Engineer: What surface of the target does the binder cover?

Analyst: The target is an anti-sigma factor antagonist from Deferribacterales, possibly just one domain of it. The modelled site spans helices and their adjoining loops, and the binder is a nanobody. Every structure and every shift in binding described here comes from computation, with no experimental confirmation.

Engineer: The target sequence is: MWEYKNEGGITTVITPPKSINYDTLEDFRKLVRELAESGCVKAVINMNRTIYIDSSGLGTLVKAAADLRHSGGDLRLAAVSPGITDILRITSLHKVLKVYKDTESALKSYG

The starting nanobody is: EVQLVESGGGLVQPGGSLRLSCVGSGRLNEILAIGWYRQAPGQEPEFLARIIVGDLLDYADSVKGRFTISRDLAKSTVYLQMDYLKPEDTAVYYCNALLTRRLSHAWGQGTQVTVSS

Numbering is sequential along each chain, with no antibody scheme. This starting baseline has no reliable pose, so its contacts are unknown. What does R to N at position 50, in the nanobody's CDR2, do?

Analyst: Predicted affinity is lower, so R50 stays. The variant has no reliable pose either, leaving no contacts to explain the difference.

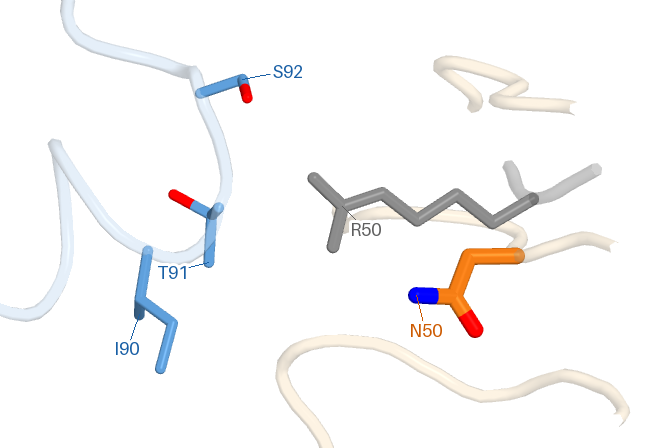
R to N at position 50 near target I90, T91 and S92, with the old side chain gray, the new one orange and target residues blue. The close-ups each come from a single predicted structure, whose polar contacts are dashed; the discussion ignores those that don't recur across predictions.

Engineer: What about I to T at position 31, in CDR1, also without known contacts?

Analyst: That gives a predicted gain and becomes the baseline. A credible pose emerges, with T31 grazing target S55, though so faint a contact hardly explains the improvement.

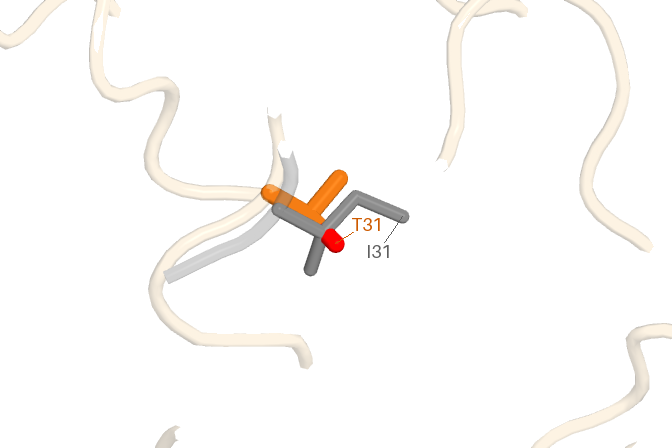
I to T at position 31, with no target residue near enough to draw.

Engineer: In CDR2, I52 rests against target T91 and L93. How does I to E at position 52 fare?

Analyst: It is a far poorer predicted binder, with no dependable pose. Burying a carboxylate against leucine probably costs too much, since the charge sheds water and finds no partner.

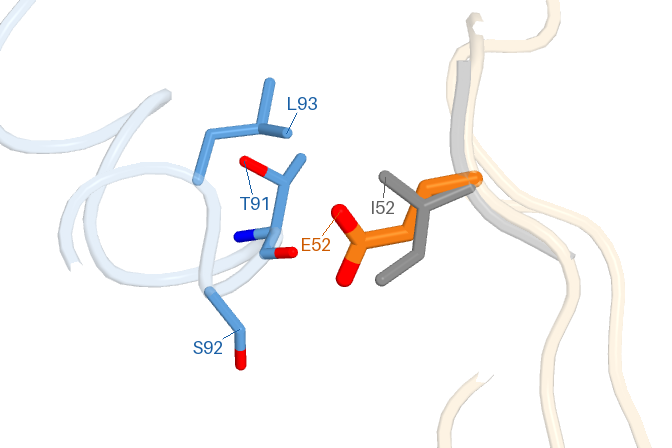
I to E at position 52, overlaid on the baseline pose beside target T91, S92 and L93.

Engineer: In CDR3, L103 lies against target D86 and I90. And with L to N at position 103?

Analyst: The predicted effect is negative, and the pose becomes uncertain. A small polar amide presumably covers the target's I90 less well than leucine does.

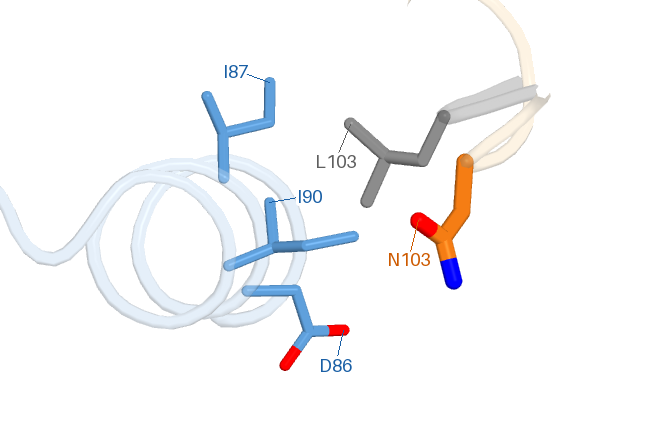
L to N at position 103, near target D86, I87 and I90.

Engineer: G54 in CDR2 just brushes target G59, V62 and K63. What follows from G to N at position 54?

Analyst: A large predicted loss, with no convincing pose. There may be no room for a side chain so near the helix, or the loop may need glycine's backbone freedom.

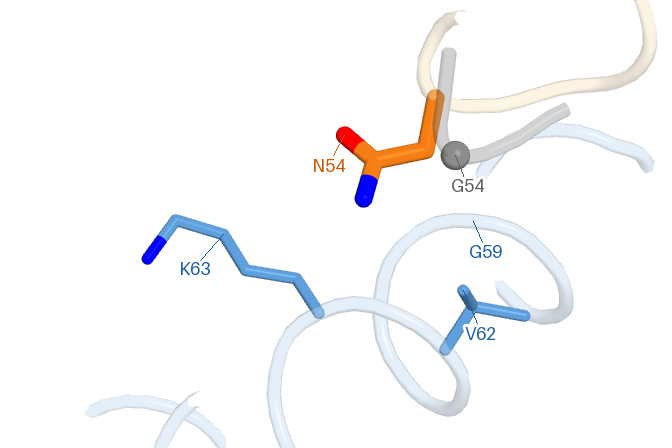
G to N at position 54, near target G59, V62 and K63.

Engineer: Its neighbour D55 forms a salt bridge with target K63. What about D to I at position 55?

Analyst: Predicted affinity is higher, and I55 joins the baseline. The salt bridge gives way to packing against target G59. Glycine leaves a helix surface open for a nonpolar group to cover, which may be worth more than an ion pair competing with water.

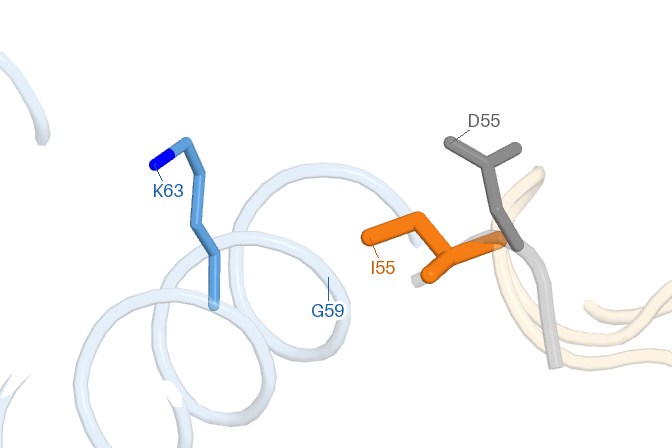
D to I at position 55, beside target G59 and K63.

Engineer: V53 in CDR2 nestles against target L58, G59 and L93. How does V to E at position 53 compare?

Analyst: It is expected to hurt badly, and no trustworthy pose remains. That nonpolar hollow seems ill suited to a longer, charged side chain.

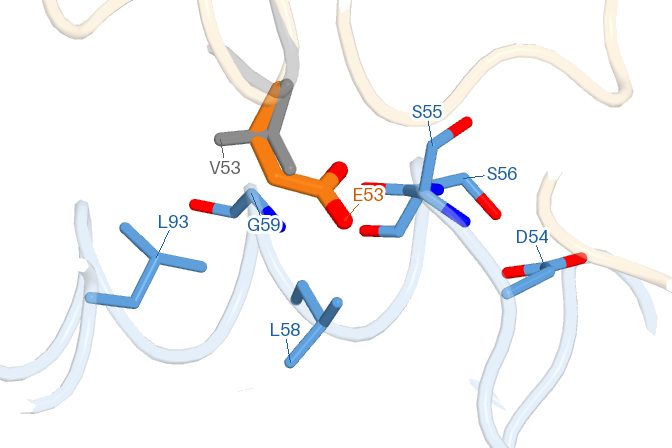
V to E at position 53, overlaid on the baseline pose near target S55, L58, G59 and L93.

Engineer: N29 in CDR1 only skims target S55. What does N to G at position 29 do?

Analyst: Predicted affinity is essentially unchanged, so the baseline keeps N29. Glycine skims S55 too, while binder I55 picks up target V62 and binder L56 loses target V96. The asparagine side chain appears to contribute little.

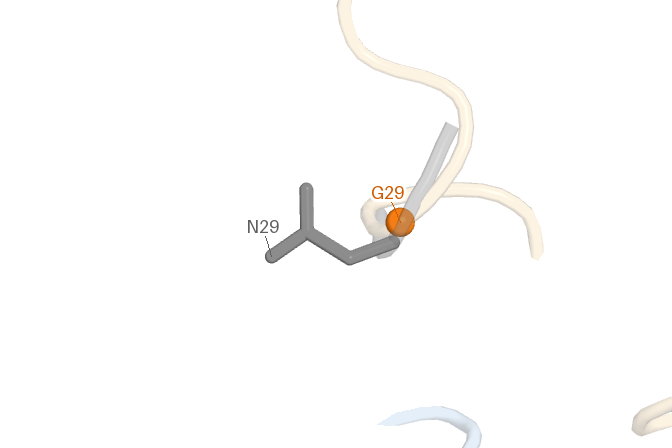
N to G at position 29, with no target residue within drawing range.

Engineer: Back to V53 and its contacts with target L58, G59 and L93. What about V to N at position 53?

Analyst: Predicted affinity is much lower, again without a settled pose. Asparagine is neutral, so charge alone cannot explain both losses here. The hollow probably needs a compact hydrophobic group.

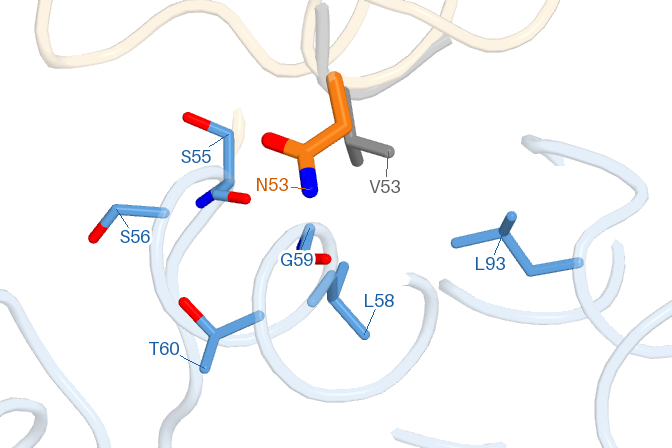
V to N at position 53, overlaid on the baseline pose near target L58, G59 and L93.

Engineer: T100 in CDR3 leans on target Y52. How does T to Q at position 100 turn out?

Analyst: The predicted effect is positive, making this the baseline. Q100 hydrogen-bonds to the backbone of target I53 and packs against target I87, which binder L103 no longer touches. Longer reach is a plausible reason.

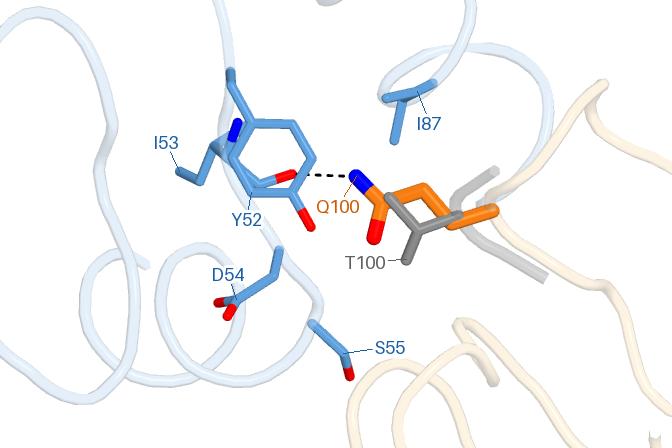
T to Q at position 100, near target Y52, I53 and I87.

Engineer: Binder I52 still sits on target T91 and L93. What happens with I to T at position 52?

Analyst: The variant is a poorer predicted binder. T52 keeps T91 but loses L93, and binder R50 loses its hydrogen bond to target S92. Threonine branches like isoleucine but is probably too short and polar to replace it.

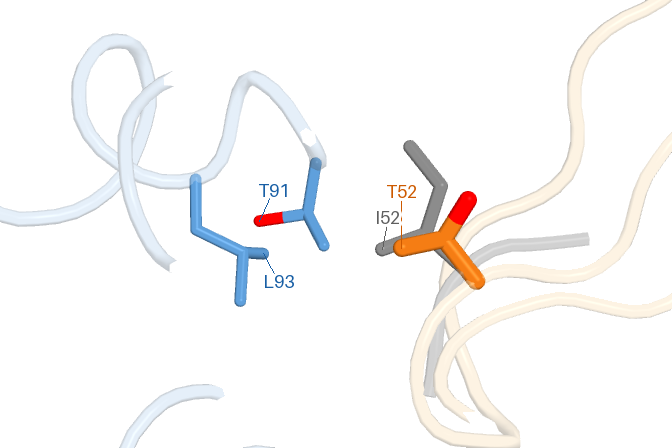
I to T at position 52, beside target T91 and L93.

Engineer: L56 in CDR2 touches target V62. And L to D at position 56?

Analyst: The predicted loss is large, and the binder can no longer be placed with confidence. Aspartate likely brings an unpaired charge onto a greasy patch.

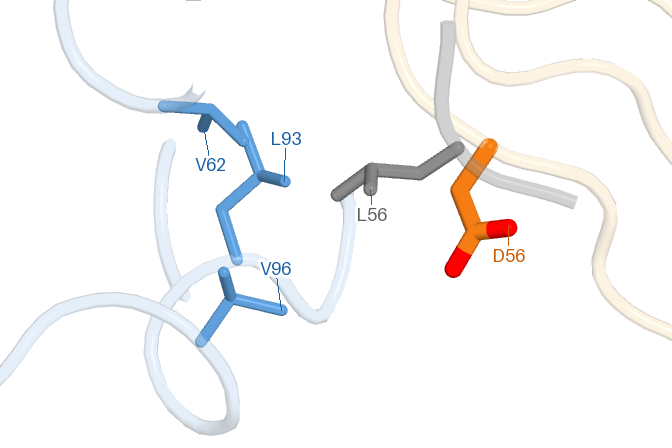
L to D at position 56, near target V62, L93 and V96.

Engineer: One variant combines D to E at position 58, Q to L at position 100 and R to G at position 102. Binder D58 and R102 have no persistent contacts, while Q100 bonds to the target's I53 backbone and touches its I87. What is the result?

Analyst: Together they are expected to help, and all three enter the baseline. E58 grazes target S92, G102 makes no lasting contact, and L100 lies across target Y52, D54 and I87. Broader packing may offset the lost hydrogen bond, but no single substitution can be credited.

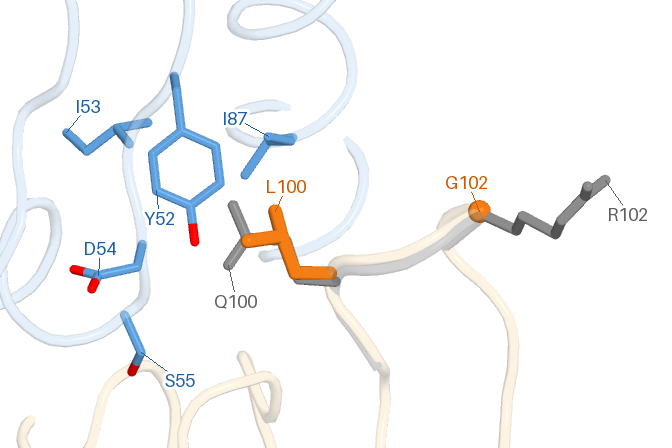
Q to L at position 100 and R to G at position 102, with target Y52, D54 and I87.

Engineer: With I52 against target T91 and L93, what does I to L at position 52 do?

Analyst: Predicted affinity is lower. L52 touches both residues, but its neighbours shift. Binder R50 trades hydrogen bonds to the target's I90 backbone and S92 for one to its T91 backbone. Binder V53 loses target L93, while binder I55 gains target K63. Shape seems to matter here as well as hydrophobicity.

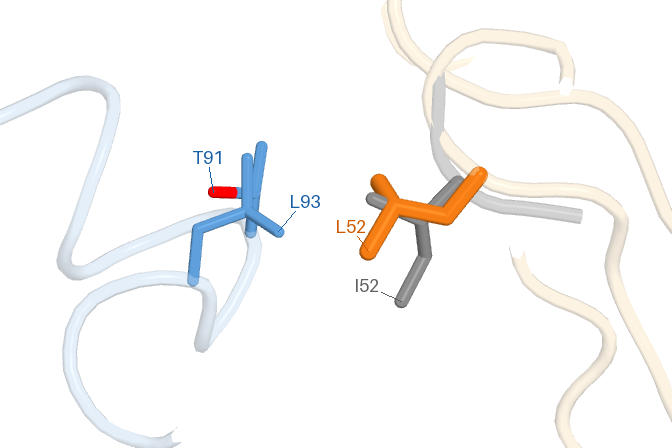
I to L at position 52, beside target T91 and L93.

Engineer: Binder L56 now touches target V62 and V96. How about L to F at position 56?

Analyst: The predicted effect is negative. F56 keeps V96 but loses V62, suggesting that a flat ring fits the two valines less well than leucine.

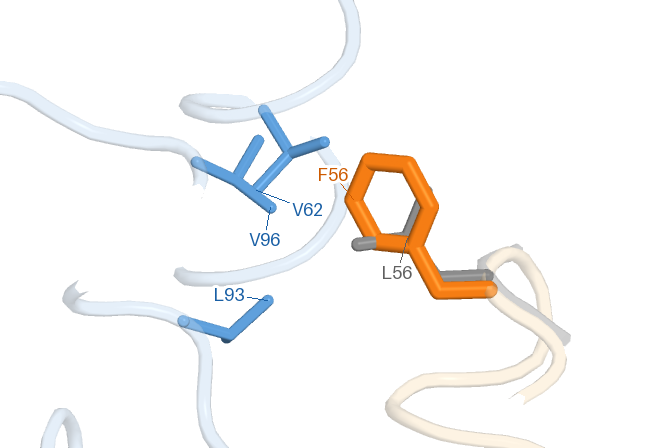
L to F at position 56, near target V62, L93 and V96.

Engineer: Binder T31 now hydrogen-bonds through its backbone to target S55. What about T to I at position 31, restoring the starting residue?

Analyst: The predicted effect is about neutral, and T31 stays. Isoleucine makes the same backbone bond. Threonine's earlier advantage apparently depends on the surrounding sequence.

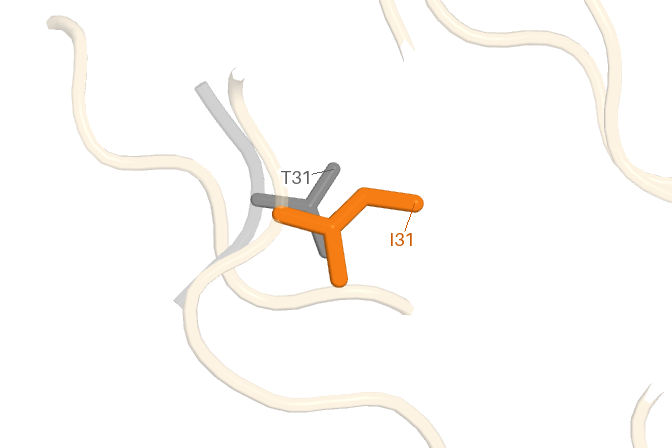
T to I at position 31, with no target residue close enough to show.

Engineer: Binder I55 covers target G59. What comes of I to G at position 55?

Analyst: It is expected to hurt. G55 has no stable contact, and binder V53 slips from target G59 and L93 onto S55. The backbone bond to target S55 passes from binder T31 to N29. Isoleucine's earlier gain therefore probably reflects its packing, beyond just removing aspartate.

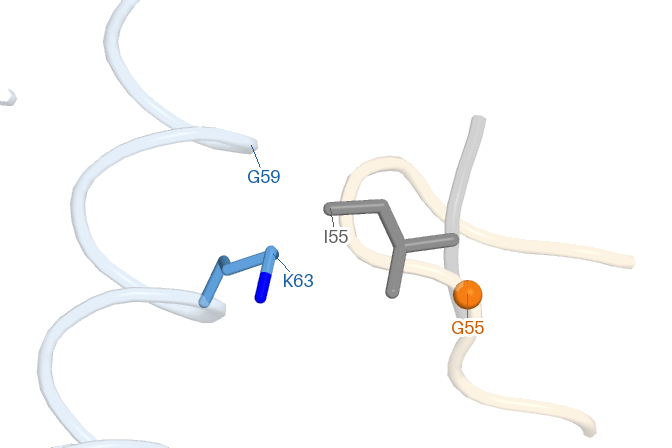
I to G at position 55, near target G59 and K63.

Engineer: Which design is best overall?

Analyst: The baseline reached with the triple substitution, a far better predicted binder than the start, with a confidently modelled interface. It carries T31, I55, E58, L100 and G102.

Its sequence is: EVQLVESGGGLVQPGGSLRLSCVGSGRLNETLAIGWYRQAPGQEPEFLARIIVGILLEYADSVKGRFTISRDLAKSTVYLQMDYLKPEDTAVYYCNALLLRGLSHAWGQGTQVTVSS

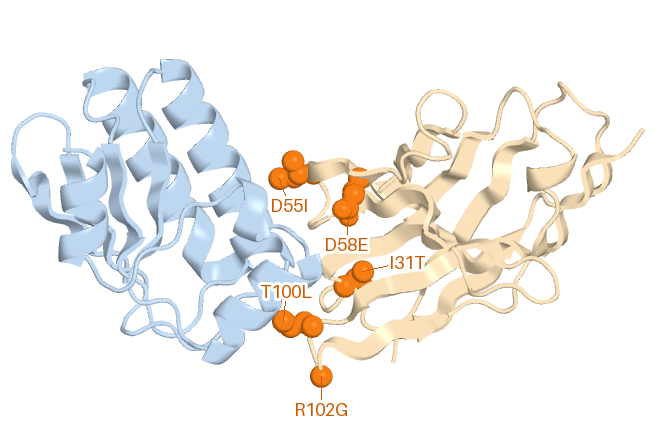
The final complex, with the target pale blue, the binder pale orange and side chains that differ from the start as orange spheres.

Engineer: So what does this target want from a binder?

Analyst: The predictions favor closely fitted aliphatic side chains, especially in CDR2. That means isoleucine at 52 against target T91 and L93, valine at 53 against target L58, G59 and L93, isoleucine at 55 over target G59, and leucine at 56 on target V62 and V96, with glycine kept at 54.

In CDR3 they favor leucine at 103 on target D86 and I90, and probably more reach than threonine offers at 100, toward target I87. Binder L32 and L98 add packing, though neither is varied. Polar support comes from binder R50, bonding to the target's I90 backbone and S92, and from the backbone at position 31, where threonine and isoleucine both serve.

The predictions argue against charged or polar groups at binder positions 52, 53, 56 and 103, and against stripping the side chain from 55. Even nonpolar replacements lose predicted affinity when the shape is off, as with leucine at 52 or phenylalanine at 56.